# Around F55: Designing a Helical Binder for a Bacterial Four Helix Bundle

F55 is the residue to know on this target. It is an exposed phenylalanine on a helix, and in the starting design four binder side chains lean on it: Y65, K68, V69 and F72, all from the binder's third helix. Around it the target offers a greasy strip (L8, F63, M108, L112), acids at E7 and E9, and two arginines, R58 and R119, that face the binder's second helix.

The target is a four helix bundle protein from Bacteria, and the binder is a 91-residue minibinder. The structures are computed, and the verdicts rest on predicted interface scores, not on affinities anyone has measured.

Target sequence: MLKSFRELEVWQKAHVVVLDIYRITDSFPERERFGITAQLRRAGASVPANIAEGFARRTTREFLQSLAVANGSLEETRYFLLLSRDLRYLRAPDYEKVERQCDSVAQMLAALSRSLANRSRAVSETRVAGRGSRVATAANKETKGR

Starting binder sequence: SEWEKELKKFKEGLKKENFDFEEESDKLLIFLGEKIEELEEEIEKGGGGGSEEEKKKKKELEKLYKAKVFVFNAVVKYYINPNVKITVELL

Co-folded model of the target and the binder:
């Protein structure tokens, strides 16, 4: 697999979040090993994994779809971080640091998704002009109304 | 190569006051995507790794993906801070 995704800043920042999650969850109670610890680590790792997977996909639509999954996993991560703080497994300063890192990744994912959505619109306009009446399933473009 | 010239044009465009970043980055990403798809198809039709020609194509493909990364990093910086001029030095 090509390793160029490692140079993406959004991936790098998501990877740092994962490293921090492993560090802070190492002190969680043993009873949570298969509970919050496992869930937080899985959700966190899914973020950079989906960024890397989407980057390797052939189409803008596929990349945009993978970024949506990454964003969903990031929000799940943010929930379990909040839960960990409220259960007093995670100290407030550590929570705030990782939450700020998550917010930065969320902004970067949104920025990248916005660019890809604009590109999908441009491709859609080209497809209409060059391919006649091909009906797009609209996974990567804004559909008119609903 | 053709795509290296297009990347260079984009980088030079970043220095200009009236550069349409959104349009030019979109054009470049579409172009890079087309070149990647073409090269991947050529490698698949080749049927196997190991030839010097196929190794050369795989090296070119890696360069294309690095160009794609460069543009995506620029895109992220642009949309996060639209009032900040994006330059090659910032990337």
């Amino acid at each position: 697999m090509l390793k160029s995704f490692r140079e993406l800043e959004v991936w790098q920042k998501a990877h740092v979040v994962v490293l921090d999650i492993y560090r802070i969850t190492d002190s969680f109670p043993e009873r949570e090993r298969f509970g919050i610890t496992a869930q937080l680590r899985r959700a966190g790792a899914s973020v950079p994994a989906n960024i890397a997977e989407g980057f390797a996909r052939r189409t803008t639509r596929e990349f945009l779809q993978s970024l949506a999954v990454a964003n969903g996993s990031l929000e799940e991560t943010r929930y379990f971080l909040l839960l960990s703080r409220d259960l007093r497994y995670l100290r407030a300063p550590d929570y705030e640091k990782v939450e700020r890192q998550c917010d930065s990744v969320a902004q970067m994912l949104a920025a990248l998704s916005r660019s890809l959505a604009n590109r999908s619109r441009a491709v859609s306009e080209t497809r209409v002009a060059g391919r006649g009446s091909r009906v797009a399933t609209a996974a990567n473009k804004e559909t008119k109304g609903r | 190569s053709e795509w290296e010239k297009e990347l260079k044009k984009f980088k030079e465009g970043l220095k200009k006051e009236n550069f349409d970043f959104e349009e030019e980055s979109d054009k470049l990403l579409i172009f890079l995507g087309e070149k990647i798809e073409e090269l991947e198809e050529e490698i698949e039709k080749g049927g196997g790794g190991g030839s010097e020609e196929e190794k050369k194509k795989k090296k070119e493909l890696e360069k294309l993906y690095k160009a794609k990364v460069f543009v995506f990093n620029a895109v992220v910086k642009y949309y996060i801070n639209p009032n900040v001029k994006i330059t090659v030095e910032l990337l």

Each trial changes two binder residues in the running best. A pair that improves the prediction is carried forward; otherwise the running best stays as it was.

## I30D and F72Y

I30, on helix 2, rests against the target's R119 and V123. F72, on helix 3, packs into the greasy strip against F55, F63, L112 and L116. One mutation swaps a greasy side chain for an acid; the other adds a hydroxyl to an aromatic ring.

For binding to the target, is the I30D, F72Y variant a predicted upgrade or a downgrade? An upgrade, and both mutations join the running best. D30 now forms a salt bridge with R119, while Y72 keeps all of F72's contacts and adds L8. The likely reason is that an acid suits an arginine better than isoleucine does, though the pair can't be split to show how much each mutation gives.

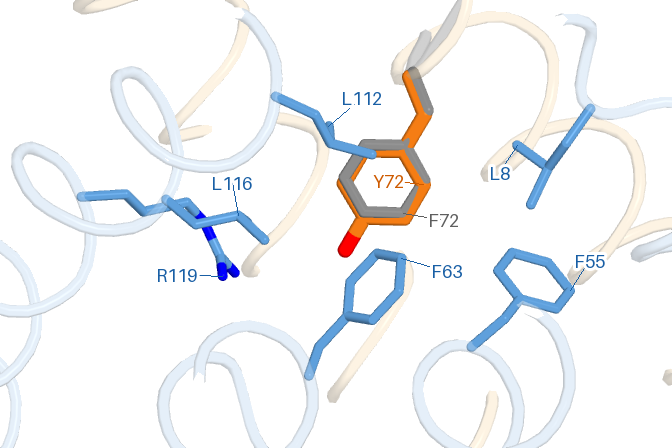
F72Y in close-up, with the old side chain gray, the new one orange and target residues L8, F55, F63, L112, L116 and R119 blue. Dashes in these pictures mark polar contacts in a single prediction; the text goes by what most predictions agree on, which may be fewer bonds.

## V69A and K77R

V69 sits mid-helix 3, touching S4, E7, L8 and F55 on the target. K77, further along, forms a salt bridge with E9. Here valine shrinks to alanine, and one basic residue replaces another.

Does V69A with K77R improve predicted binding to the target? Yes, and both are carried forward. A69 still touches E7, L8 and F55 but lets go of S4, and R77 keeps the bridge to E9. Elsewhere, E44 loses its salt bridge with R58 and K66 loses one with E7. With fewer contacts listed overall, the contacts don't explain the gain.

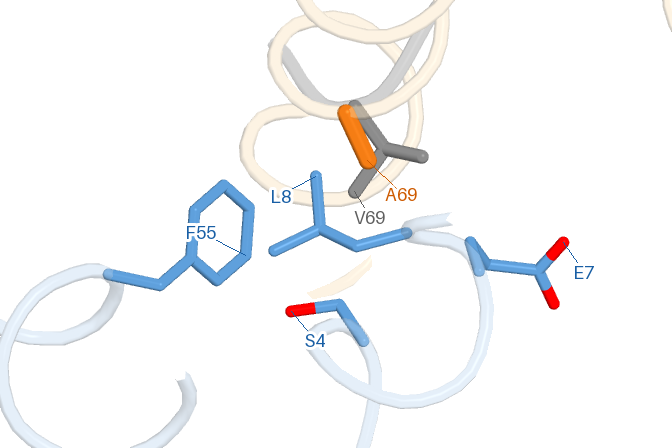
V69A in close-up, beside target residues S4, E7, L8 and F55.

## F21V and V76I

F21, on helix 2, has no steady contact with the target. V76, on helix 3, packs against M108 and L112. Both mutations stay hydrophobic; one side chain shrinks and the other grows.

Is F21V with V76I expected to increase the binder's affinity for the target? No; no real change is expected, and the running best stands. V21 still touches nothing steadily. I76 keeps its two partners and reaches V10, while Y79 gains an H-bond to N118. Valine probably already fills this spot well enough that a little more grease adds nothing.

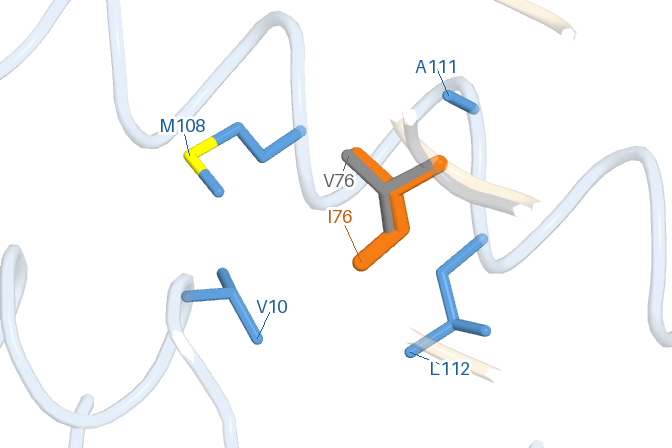
V76I in close-up, near target residues V10, M108, A111 and L112.

## E37Q and I80L

E37, on helix 2, forms a salt bridge with R58. I80, near the end of helix 3, packs on Q107 and M108. The first mutation removes a charge; the second only reshapes a greasy side chain.

Relative to the running best, is this variant predicted to be a tighter or a looser binder? Neither; the predicted affinity matches, and nothing is carried forward. Q37 loses its hold on the target, while L80 keeps both partners and adds A111. E40 also pairs with R58 in the running best, which may soften the loss of E37's charge.

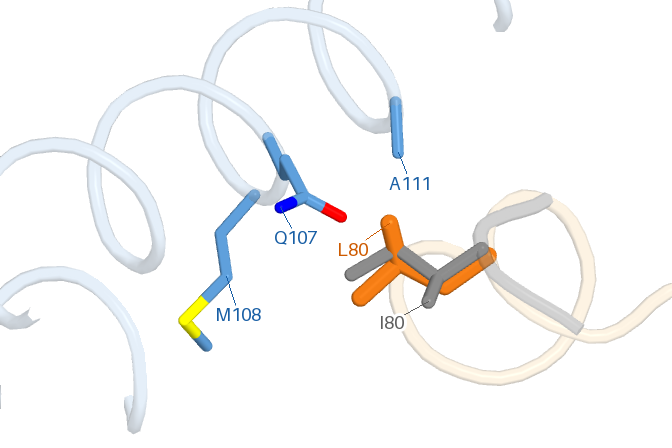
I80L in close-up, with target residues Q107, M108 and A111.

## Y65H and L90A

Y65, at the start of helix 3's contact stretch, packs on L2, S4 and F55. L90, in a loop near the binder's end, only grazes E9.

Is the Y65H, L90A variant a predicted upgrade or a downgrade? Neither; it is a sideways move, and the running best stays. H65 holds on to L2 alone, and A90 touches nothing steadily. Y79 gains an H-bond from its backbone to R114. Why losing the contact with F55 costs so little isn't clear from the contacts.

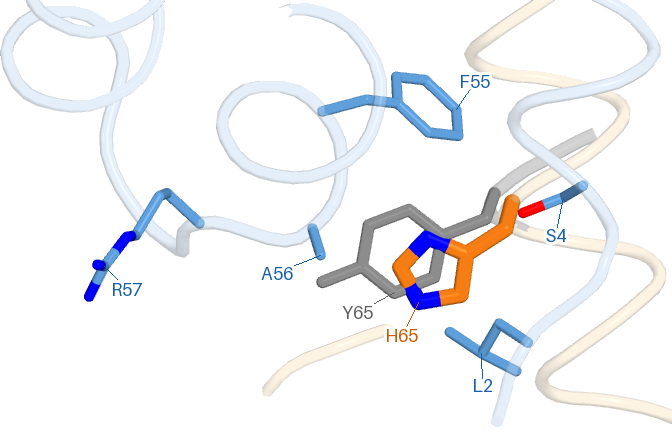
Y65H in close-up, among target residues L2, S4, F55, A56 and R57.

## A69V and I80P

A69 touches E7, L8 and F55, and I80 packs on Q107 and M108. This trial restores the starting valine at 69 and puts a proline into helix 3 at 80.

Does the pair improve predicted binding? No, it makes it far worse, so neither mutation is kept. V69 recovers its contact with S4, K66 bridges to E7 and V75 packs on L112, but P80 merely brushes Q107 and the whole pose shifts. Proline fits poorly inside a helix, so it is the likelier culprit, though the trial doesn't isolate it.

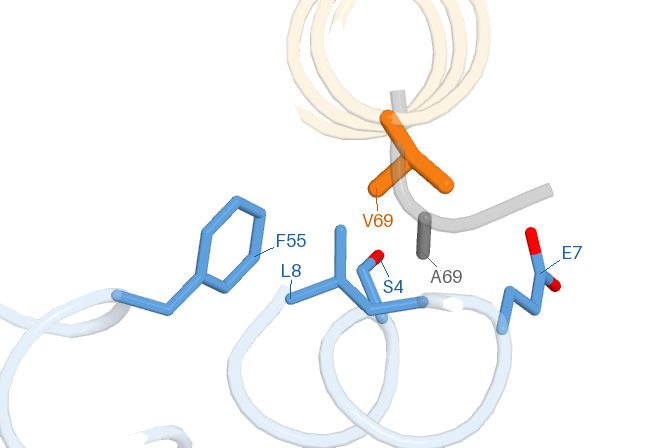
A69V in close-up, beside target residues S4, E7, L8 and F55.

## E40K and Y79V

E40, on helix 2, forms a salt bridge with R58. Y79, late in helix 3, packs on A111, R114 and S115. One mutation reverses a charge; the other trades an aromatic ring for a small greasy side chain.

Is E40K with Y79V expected to raise the binder's affinity? No; no change is expected, and the running best holds. K40 makes no steady contact, as expected for a positive charge facing an arginine, and V79 keeps only A111. The pose also shifts, so the contacts don't show why these losses leave the prediction level.

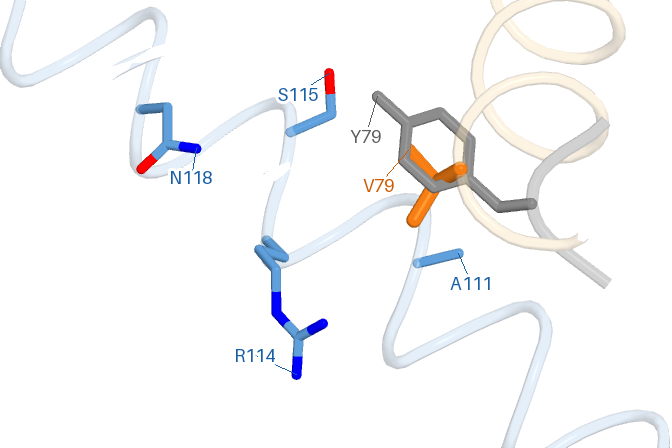
Y79V in close-up, near target residues A111, R114, S115 and N118.

## K68E and A69R

K68 packs along F55, and its neighbor A69 touches E7, L8 and F55. The mutations reverse the charge at 68 and place a long, charged side chain at 69.

Against the running best, is this variant predicted to bind more tightly or more loosely? Much more loosely, and it is dropped. Yet the new residues make plenty of contacts: E68 bridges to K3 and still packs on F55, while R69 bridges to E7, H-bonds to the backbone of S4 and packs on S4, E7, L8 and F55. Y65, however, loses both L2 and F55. A likely reason is that arginine is too bulky for alanine's place.

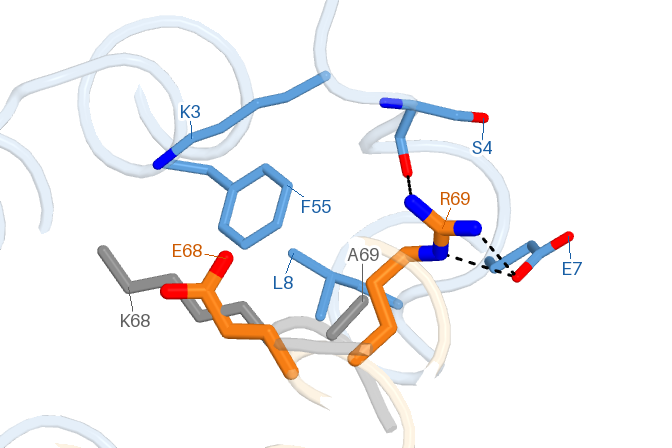
A69R and K68E in close-up, with target residues K3, S4, E7, L8 and F55.

## K68E and V75E

K68E returns with a different partner. K68 packs on F55, while V75, also on helix 3, lightly touches L112 and S115.

For binding to the target, is this a predicted upgrade or a downgrade? A downgrade; the running best is unchanged. E68 still packs on F55, and E75 packs on S115 and H-bonds to it. But the pose shifts: Y65 trades L2 and F55 for K3, and A69 loses F55. The thinner packing around F55 probably matters more than the new H-bond, whichever mutation causes it.

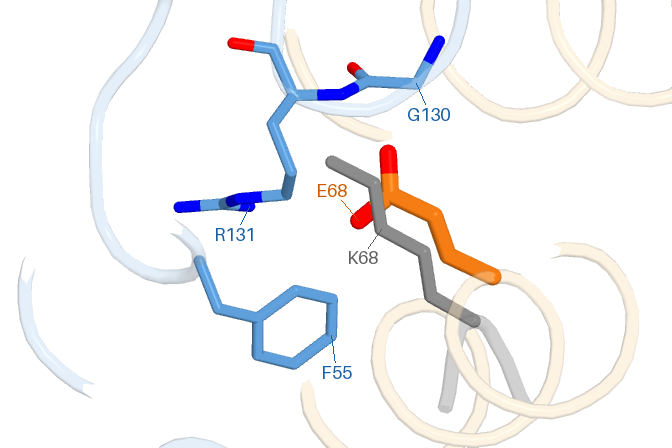
K68E in close-up, near target residues F55, G130 and R131.

## Y72N and I80N

Y72 packs on L8, F55, F63, L112 and L116, and I80 on Q107 and M108. Both become asparagine, which is small and polar.

Does this improve predicted binding to the target? No, it makes it worse, and neither is kept. N72 retains only L112, and N80 just grazes Q107, M108 and A111. K68 gains an H-bond to the backbone of F55. Asparagine offers a greasy surface little, which probably explains the drop.

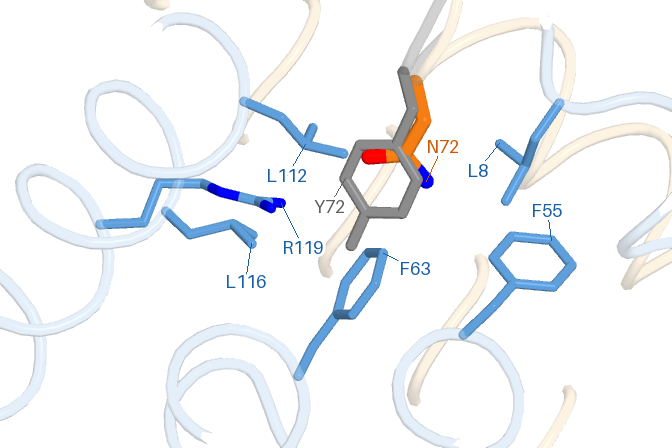
Y72N in close-up, among target residues L8, F55, F63, L112, L116 and R119.

## L29K and R77Q

L29, on helix 2, packs on R119. R77, on helix 3, forms the salt bridge with E9. One mutation adds a positive charge; the other removes one.

Is an increase in affinity expected? No; a decrease is expected, and the running best stays. K29 leaves R119 and H-bonds to S115, Q77 only brushes E9, and K68 gains an H-bond to the backbone of F55. Glutamine has no charge to pair with E9, a plausible part of the loss, though L29K may share the blame.

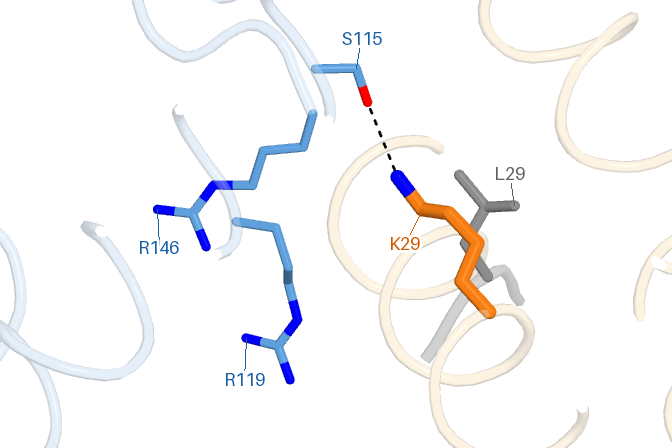
L29K in close-up, with target residues S115, R119 and R146.

## A69N and R77K

A69 touches E7, L8 and F55; R77 bridges to E9. This trial puts a polar side chain at 69 and returns 77 to its starting lysine.

Relative to the running best, is the variant predicted to be tighter or looser? Far looser, so both are set aside. K77 keeps the bridge to E9. N69 keeps A69's partners and H-bonds to the backbone of S4 and L8, K66 bridges to E7, and K68 H-bonds to the backbone of F55. Against that, Y65 swaps L2 for M1, and Y72 loses L8. The contacts don't account for so large a drop, though polar asparagine is a reasonable suspect.

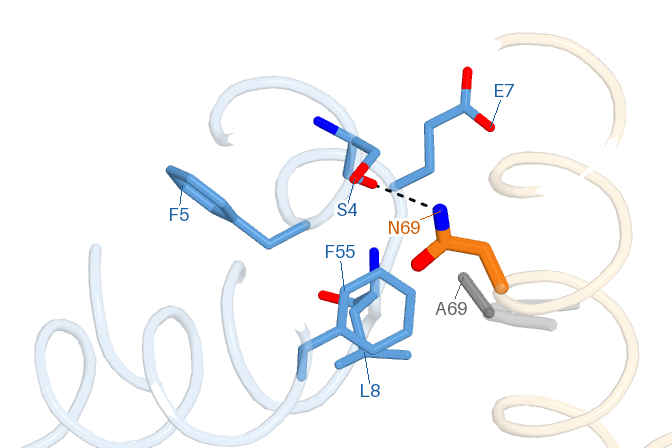
A69N in close-up, beside target residues S4, F5, E7, L8 and F55.

## N73D and V75S

N73, on helix 3, H-bonds to the backbone of E7 and E9 and packs on E9. V75 lightly touches L112 and S115.

Is the N73D, V75S variant a predicted upgrade or a downgrade? Neither; it is a sideways move, and nothing is carried forward. D73 keeps the H-bond to E9's backbone, loses the one to E7, and packs on L8 and E9. S75 barely meets S115, and Y79 gains an H-bond to N118. Aspartate is close to asparagine in size and still polar, which may be why the swap is tolerated.

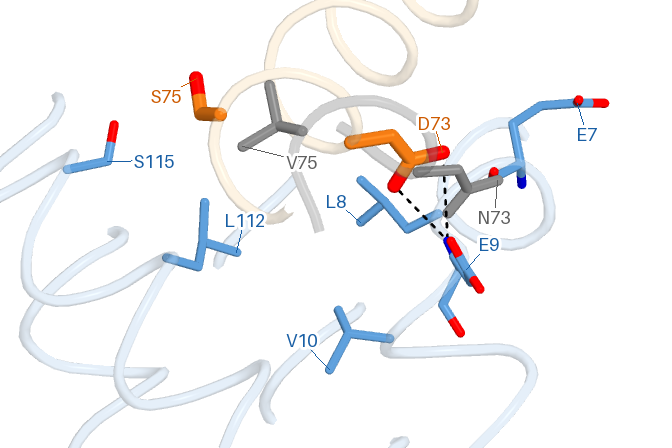
N73D and V75S in close-up, near target residues E7, L8, E9, V10, L112 and S115.

## D30E and N73Q

D30 forms the salt bridge with R119, and N73 holds the backbone of E7 and E9. Each mutation lengthens a side chain while keeping its chemical type.

Does the added length improve predicted binding? No, it makes it far worse, and the running best stays. E30 scarcely touches R119. Q73 keeps E9's backbone and H-bonds to E9's side chain, but loses E7's backbone. K68 gains an H-bond to the backbone of F55, while A69 loses E7 and Y72 loses L8. Both sites seem to suit the shorter side chain, but the trial can't say which change does the harm.

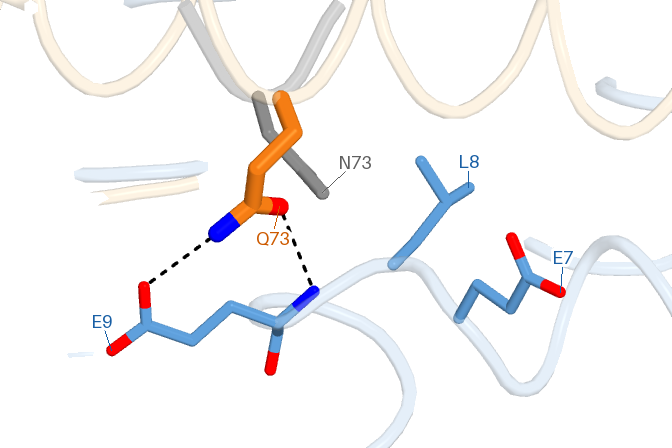
N73Q in close-up, with target residues E7, L8 and E9.

## K68G and A69E

K68 packs on F55, and A69 touches E7, L8 and F55. The mutations strip the side chain from one and give the other an acid.

Is this pair expected to increase affinity? No; a large decrease is expected, and neither mutation is kept. The variant can't be placed on the target with any confidence, so there are no new contacts to interpret. One plausible reason is that E69 would bring a negative charge close to the target's own acid, E7.

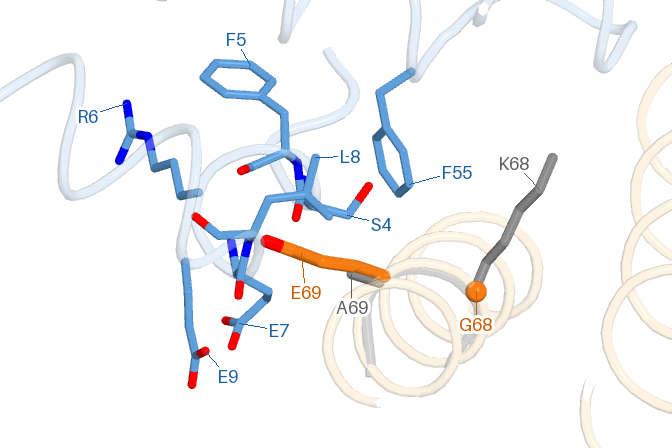
A69E and K68G laid onto the earlier design's pose, around target residues S4, F5, R6, E7, L8, E9 and F55.

## N73G and Y79F

N73 H-bonds to the backbone of E7 and E9, and Y79 packs on A111, R114 and S115. Glycine removes the first side chain entirely; phenylalanine removes only a hydroxyl from the second.

Is the result predicted to bind more tightly or more loosely than the running best? Much more loosely, so it goes no further. G73 makes no steady contact. F79 keeps A111 and S115 but loses R114, Y72 loses L8, and K68 gains an H-bond to the backbone of F55. Glycine can't replace asparagine's side-chain H-bonds, which is probably the larger loss, since Y79V, in its own pairing, left the prediction level.

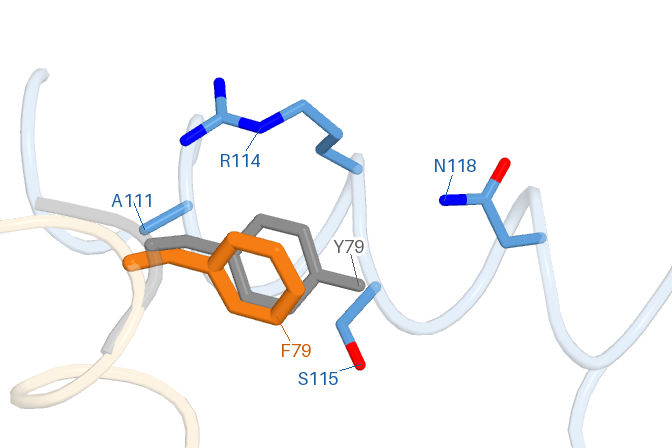
Y79F in close-up, among target residues A111, R114, S115 and N118.

## The best design

The overall best is the starting binder with I30D, F72Y, V69A and K77R.

Final binder sequence: SEWEKELKKFKEGLKKENFDFEEESDKLLDFLGEKIEELEEEIEKGGGGGSEEEKKKKKELEKLYKAKAFVYNAVVRYYINPNVKITVELL

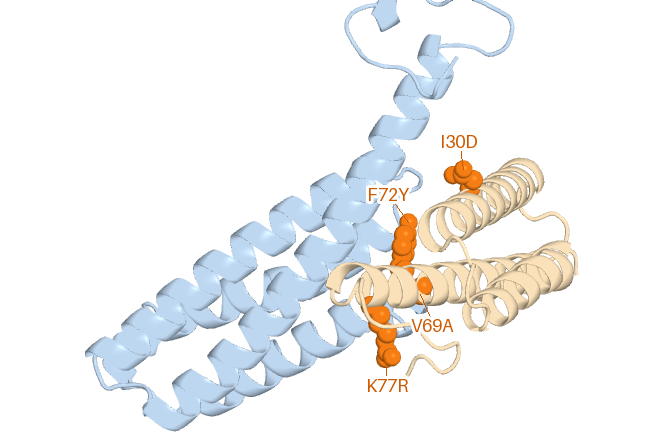
The whole final complex, target pale blue and binder pale orange, with the side chains that differ from the start as orange spheres.

## What this target wants from a binder

Every trial changed two residues, so these lessons describe what the predictions favor, not proven single effects.

Helix 3 carries most of the interface. At 72, the predictions favor an aromatic ring against F55, F63, L112 and L116; tyrosine is in the best design, and asparagine appears in a losing pair. At 69, beside E7, L8 and F55, they favor small, greasy alanine. Arginine, asparagine and glutamate there all come with large predicted losses, and valine's case is clouded by the proline that came with it.

At 73, asparagine suits the backbone of E7 and E9. Aspartate is tolerated, while glutamine and glycine both sit in much weaker pairs. At 77, a positive charge should face E9, and either lysine or arginine makes that bridge. Position 80 wants a greasy side chain, isoleucine or leucine, over M108; proline and asparagine are best avoided. Lysine is the safer choice at 68, since glutamate and glycine appear only in losing pairs.

On helix 2, aspartate at 30 pairs with R119, and the longer glutamate seems to lose that contact. Leucine at 29 is worth keeping, though its one replacement was tested alongside the loss of R77's charge. The acids at 37 and 40 both face R58, and each could be replaced singly without a predicted cost; losing both at once is untested.

Other positions look forgiving: 65 accepts histidine, 76 accepts isoleucine and 79 accepts valine, each with little predicted change. The broad advice is to keep F55 and its greasy neighbors covered, meet the target's charges with opposite ones, and keep bulk and polarity away from position 69.